# A minibinder against the helical face of GatB/Yqey

A single phenylalanine is the only aromatic residue at this site on GatB/Yqey from Lentisphaera. It shares a helical surface with methionines, several basic side chains, two asparagines and a glycine.

Target sequence, which may be one domain of the protein: MKTRLMNDFKESMKNKDATKKAVVTEIRGAIKNKEINEKIEASDAQITAIIQKIQKEMHESLDAFKKAGNAEQVAELKARLEIVATYLPKEMDEEEMKSIIEQVVNDLEDKSMKNMGRTIASVKSQVEGAGYLVNGGKLSGLVKAALS

Starting minibinder, 73 residues: SEESLSFKELWQRAQKAYKAVVRLLAAAGDTELIDELQEAFFELIDGADEGPESRRAIARFLRFLRRIRRRYR

All structures and outcomes here are computed predictions, untested by experiment. Each candidate is made from the running best and compared with it.

## Helices 1 and 2 and a nearby loop

The first candidate makes E50M in a binder loop. The starting design has no reliably modeled pose, so the glutamate has no assignable partner. Modeling suggests that the binder loses affinity. The variant cannot be placed with confidence either, which leaves the loss unexplained, and E50 stays.

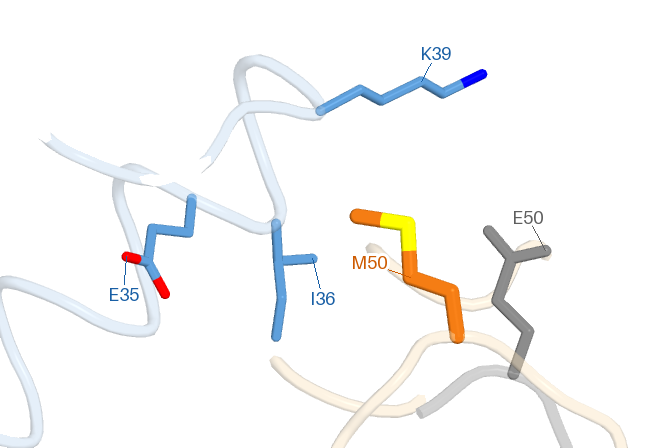
E50M near target E35, I36 and K39, with the old side chain in gray, the new one in orange and target residues in blue. In every panel, a dashed line is a polar contact in that particular model; the text follows the consensus of the predictions, so the two can differ.

Q15M/F41A changes a glutamine in binder helix 1 and a phenylalanine in helix 2, neither with established contacts. The variant's predicted binding parallels that of the running best. Its placement remains uncertain, the two effects cannot be separated, and neither substitution is kept.

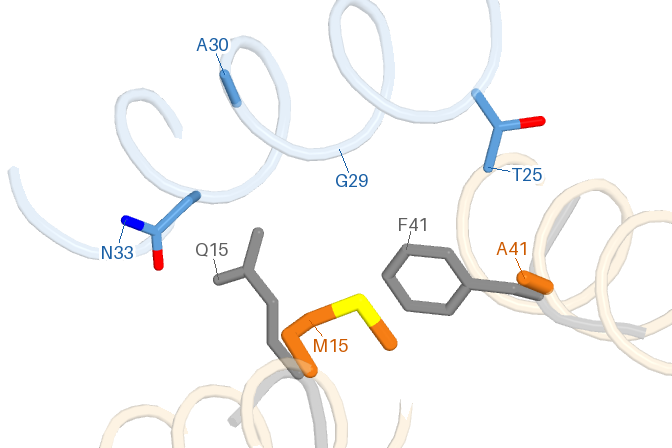
Q15M/F41A with target T25, G29, A30 and N33.

W11V puts a small, branched side chain in helix 1, replacing a tryptophan whose partners are undefined. Predicted binding suffers. Valine offers less surface and suits helices less well, but without a trustworthy pose either explanation is conjecture. W11 stays.

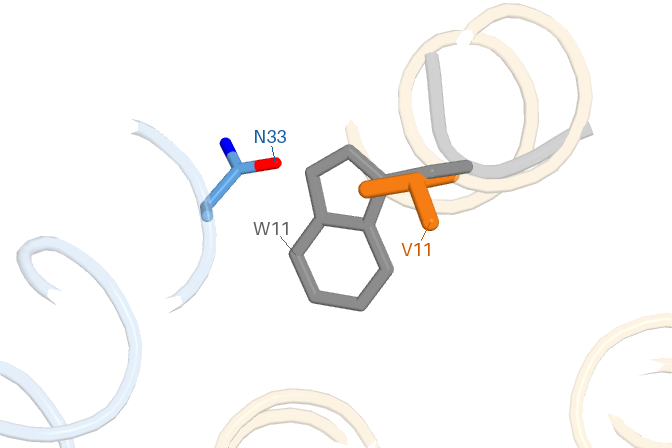
W11V beside target N33, with the old binder laid onto the new pose.

## Helix 2 opposite target K21 and T25

D35S/F42Q replaces an acid and an aromatic residue in helix 2, again with no contacts to go on. The binder bearing both is predicted to outperform the running best and takes its place. A defined pose now appears. Binder S35 hydrogen-bonds to target K21, including through the backbone, while binder Q42 rests against target F9, T25 and R28 and hydrogen-bonds to the arginine. Neutral polar groups plausibly suit this partly charged surface, though neither substitution can be credited alone.

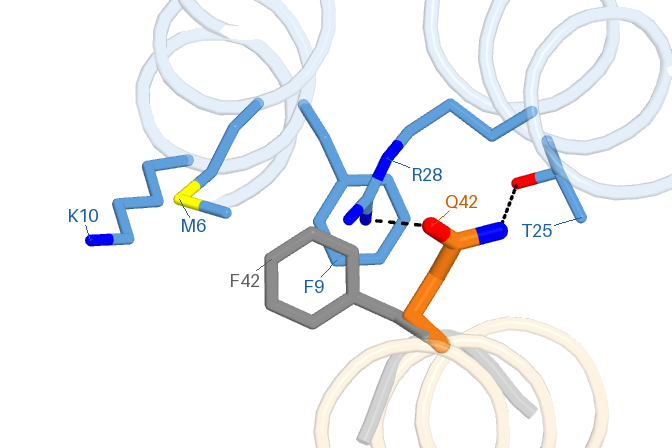
F42Q among target M6, F9, K10, T25 and R28.

Q38E adds a negative charge to a binder side chain that lies against target K21 and T25. The modeled effect on binding is neutral. Glutamate keeps both contacts, and binder E39 gains one with target F9. No salt bridge from E38 to the lysine appears, which may be why the charge adds nothing. Q38 stays.

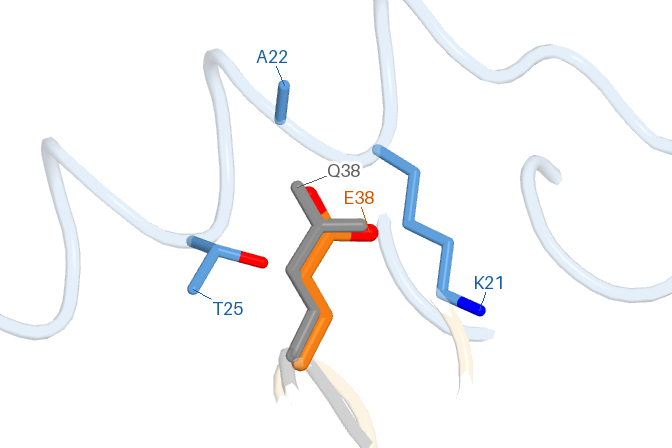
Q38E with target K21, A22 and T25.

## Along helix 1

V22L enlarges a binder residue that has no persistent contact with the target. Modeling suggests a gain in affinity, and the substitution is carried forward. Leucine does not engage the target either. Elsewhere, binder Q15 moves its hydrogen bond from the backbone of target G29 to target N33, and binder S35 loses its backbone bond to target K21. The benefit may be indirect, arising from internal packing or leucine's stronger preference for helices.

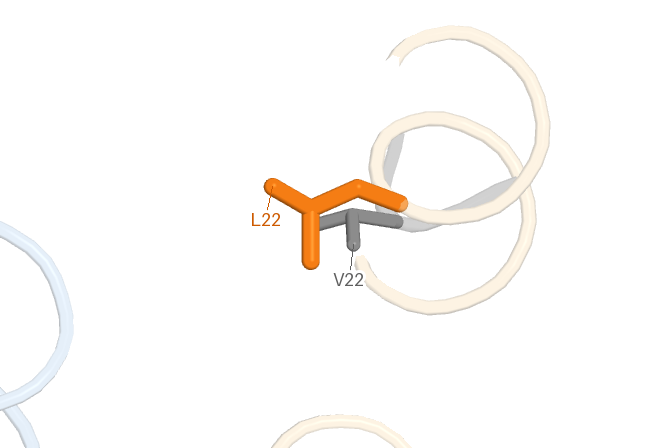
V22L, with no target residue close enough to be drawn.

F7G removes a binder ring that leans on target I36. The variant's predicted binding falls short of the running best, so F7 stays. Glycine makes no lasting contact. Although binder W11 gains packing against target N33, the hydrogen bonds from binder Q15 to target N33 and binder Q42 to target T25 disappear, as does the contact of binder A48 with target K32. Lost hydrophobic cover and a more flexible helix could both contribute.

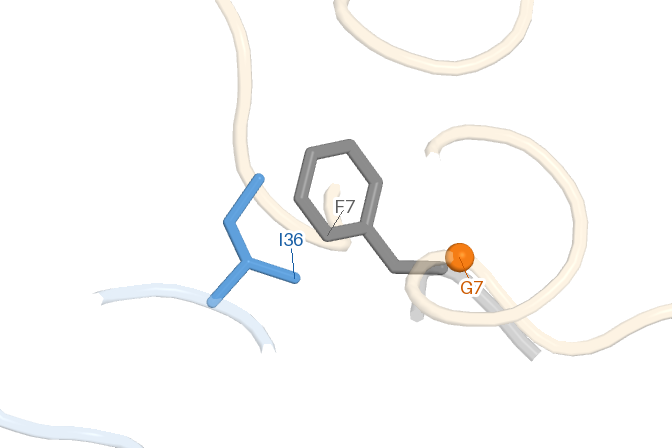
F7G beside target I36.

Y18R/F41Y changes a binder tyrosine that only grazes target T25 and a phenylalanine that sits against target G29. Predicted binding is essentially unaffected. Binder R18 finds no stable partner, Y41 reaches both of those target residues, and binder Q15 loses its packing and hydrogen bond with target N33. Gains and losses may cancel, and the pair is not kept.

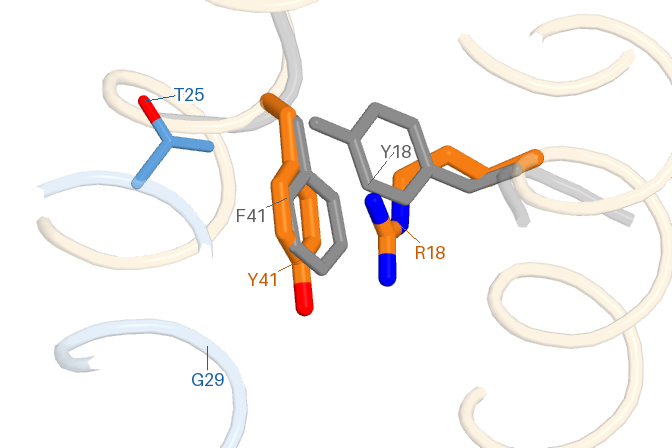
Y18R/F41Y with target T25 and G29.

K8S shortens a binder lysine that lies along target I36 and N37 and hydrogen-bonds to the latter's backbone. The binder bearing it is expected to perform like the running best. Serine gives up the packing but still bonds to target N37, which may be enough here, even as binder Q15 loses its bond to target N33. K8 is retained.

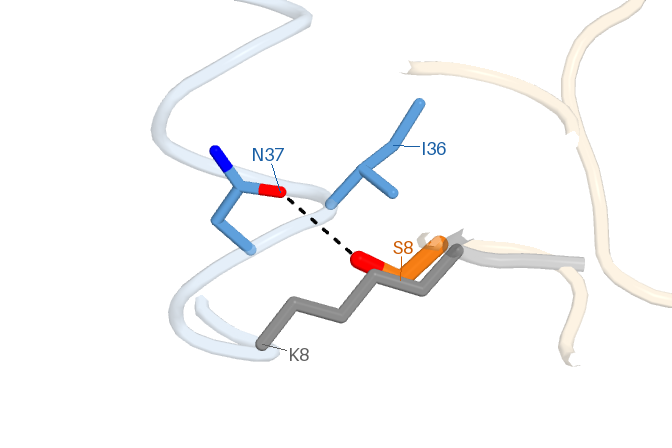
K8S with target I36 and N37.

Y18L puts an aliphatic side chain where the binder's tyrosine brushes target T25. The predicted effect is strongly unfavorable, and Y18 stays. Leucine holds no contact, binder K8 loses its bond to the backbone of target N37, and binder Q42 loses its packing against target T25. Yet binder Q15, E39 and F41 gain contacts with target G29, F9 and T25, respectively. These shifts do not explain so large a loss, particularly since arginine, alongside F41Y, is tolerated here without engaging the target.

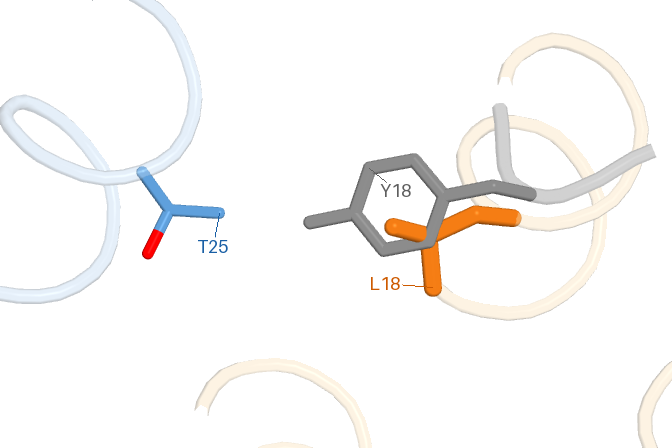
Y18L beside target T25.

## The salt bridges and the tryptophan

E39P replaces a helix 2 glutamate that touches target M13 and forms a salt bridge with target K21. Modeling suggests a large loss of affinity, and the candidate is dropped. No dependable pose remains. Proline removes the charge and also disrupts helical hydrogen bonding, so the damage cannot be assigned to the salt bridge alone.

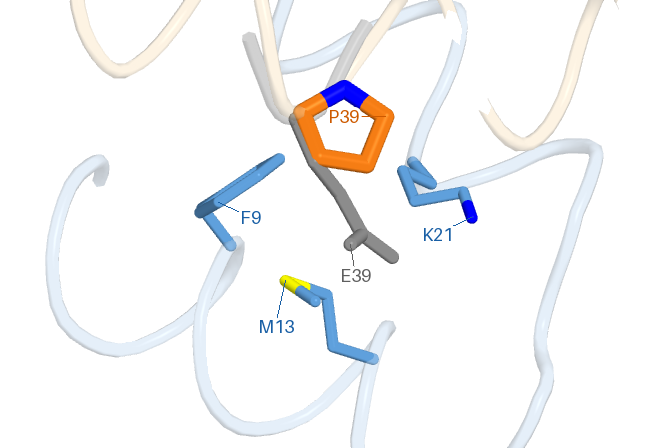
E39P with target F9, M13 and K21.

W11L replaces the binder indole that packs against target K32 and I36 and hydrogen-bonds to target N33. The variant's predicted binding falls far below the running best, and W11 stays. The complex can no longer be modeled with confidence. Together with the earlier valine result, this suggests that hydrophobicity alone is insufficient, since both replacements lack the broad ring and its hydrogen-bond donor.

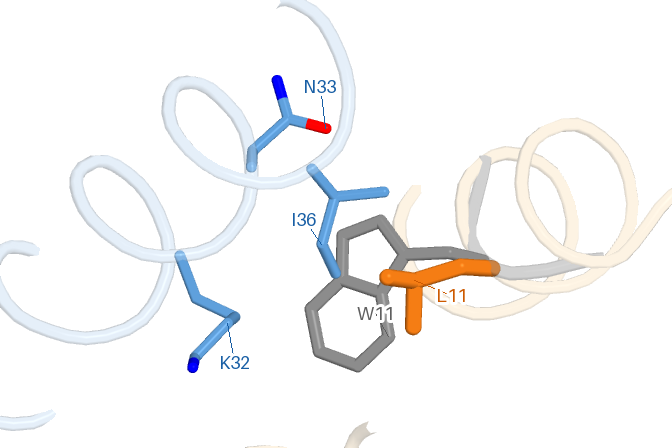
W11L with target K32, N33 and I36, the variant laid onto the earlier design's pose.

D46E lengthens the binder acid that forms a salt bridge with target R28. Predicted binding suffers, so D46 stays. The bridge survives, but binder Q42 loses its hydrogen bond to target T25. The extra methylene probably makes the pairing a poorer geometric fit, despite the unchanged charge.

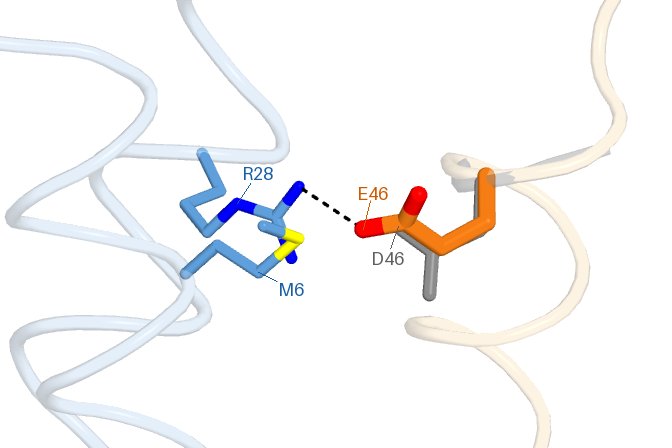
D46E with target M6 and R28.

W11D/Q42Y alters both contacting helices. Binder W11 engages target K32, N33 and I36, while binder Q42 packs against target F9, T25 and R28 and hydrogen-bonds to the last two. The binder bearing this pair is predicted to underperform the running best by a wide margin and is set aside. Its pose is unresolved. Losing the tryptophan could suffice, given W11L, so the effect of tyrosine at position 42 remains unknown.

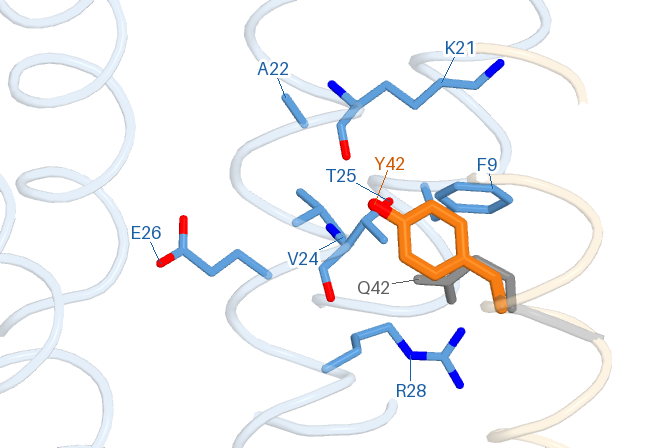
Q42Y with target residues including F9, T25 and R28, the variant laid onto the earlier design's pose.

D46Q puts a neutral amide in place of the binder aspartate paired with target R28. The computed effect is strongly unfavorable, and the substitution is discarded. No reliable pose emerges. Glutamine is about as long as glutamate but fares worse, suggesting that negative charge matters here in addition to length.

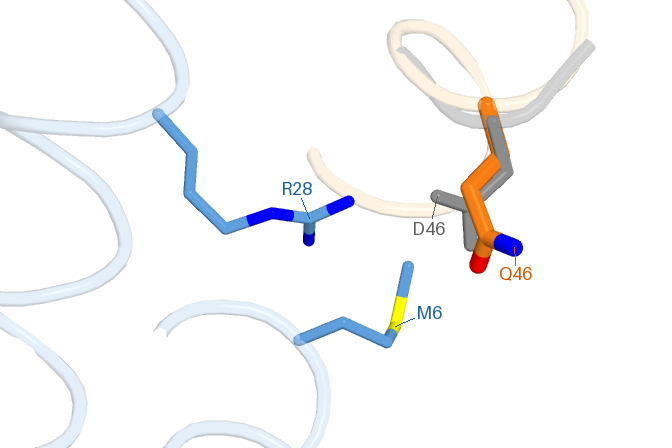
D46Q with target M6 and R28.

## Opposite target G29 and N33, and out on helix 3

Q15Y introduces a ring where a binder glutamine touches and hydrogen-bonds to target N33. Modeling suggests a large gain in affinity, and this candidate becomes the running best. Tyrosine lies against target G29 and N33. Binder W11 gains packing with target N33, binder E39 reaches target F9, and binder Q38 shifts from target K21 to A22. Glycine leaves a hollow on a helix surface, and the ring plausibly fills it and seats both binder helices better. Methionine brought no such gain earlier, though it came with F41A in a design without a settled pose.

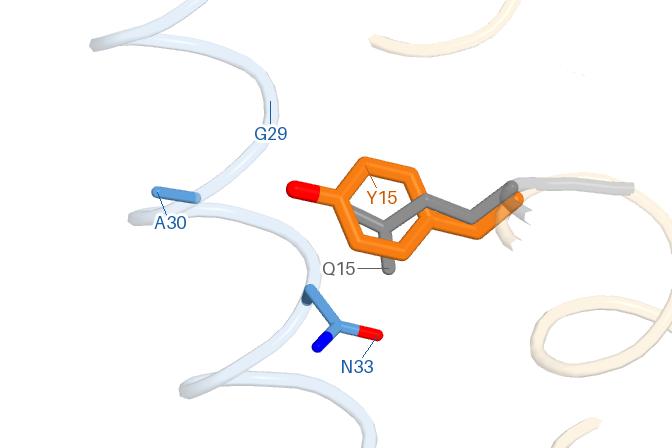
Q15Y with target G29, A30 and N33.

R71K exchanges basic residues in binder helix 3, where the arginine has no sustained target contact. The variant's predicted binding matches the running best. Lysine is similarly uninvolved, as expected for a conservative change outside the interface, and binder Q38 loses its contact with target A22 at no evident cost. R71 stays.

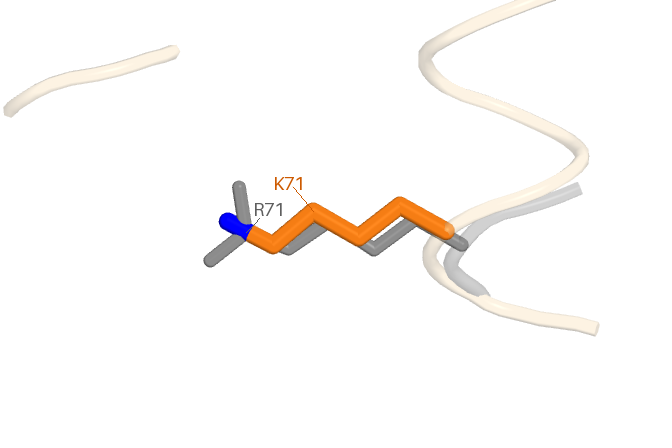
R71K, with no target residue near enough to be drawn.

## Around target T25 and F9

Y18F/Q38E removes the hydroxyl from the binder tyrosine that skims target T25 and charges the glutamine that touches target A22 and T25. Predicted binding is about unchanged, and neither substitution is kept. Binder F18 now packs against target T25, and binder E38 against target K21 and T25. Binder Y15 gains a hydrogen bond to the backbone of target A30, while binder Q42 loses packing with target T25. Both substitutions largely preserve shape, which may explain the tolerance.

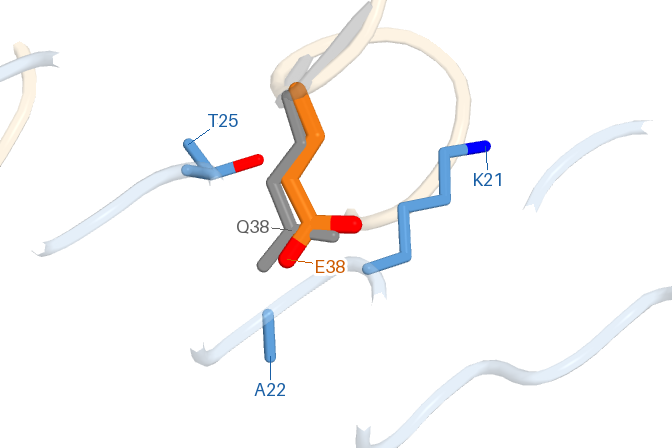
Q38E beside target K21, A22 and T25.

Q42M replaces the binder glutamine that now rests on target F9 and T25 and hydrogen-bonds to target T25 and R28. The binder bearing it is predicted to perform like the running best, so Q42 stays. Methionine packs against all three without those bonds. Binder A48 gains a backbone hydrogen bond with target K32, while binder K8, Q38 and F41 lose packing with target I36, A22 and T25, respectively. A flexible side chain of this size may matter more than its polarity.

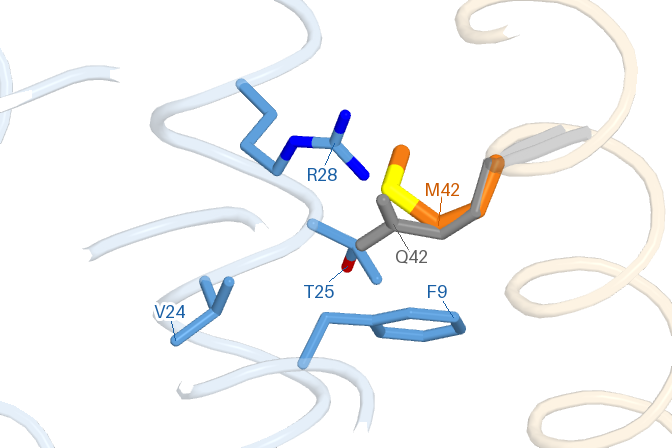
Q42M with target F9, V24, T25 and R28.

## The whole interface

The best design overall carries Q15Y/V22L/D35S/F42Q. It is predicted to bind far better than the starting design, with a confidently modeled interface.

Final sequence: SEESLSFKELWQRAYKAYKAVLRLLAAAGDTELISELQEAFQELIDGADEGPESRRAIARFLRFLRRIRRRYR

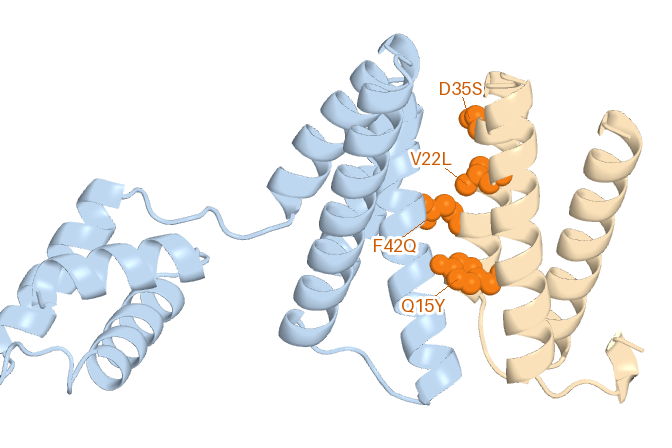
The final complex, with the target in pale blue, the binder in pale orange and side chains that differ from the start as orange spheres.

On binder helix 1, the predictions favor aromatic side chains: F7 against target I36, W11 across target K32, N33 and I36, and Y15 over target G29 and N33. Binder K8 and Q12 add hydrogen bonds to target N37, and serine serves about as well at position 8.

On helix 2, they favor acids facing the target's basic residues, with binder E39 at target K21 and, specifically, the short aspartate D46 at target R28. Serine at binder position 35 and glutamine at 42 are favored as a pair, and methionine is an acceptable alternative at 42, against target F9. Binder Q38 and F41 cover target T25, with no predicted benefit from a charge at 38. Binder I45 and the loop residue A48 meet target K32, though neither has been varied.

Positions with little or no target contact also count. The predictions prefer leucine to valine at binder position 22 but strongly disfavor it at 18, where phenylalanine and arginine are tolerated within double substitutions. They also argue against glycine at binder position 7, proline at 39, smaller aliphatic residues at 11, and a longer or neutral side chain at 46.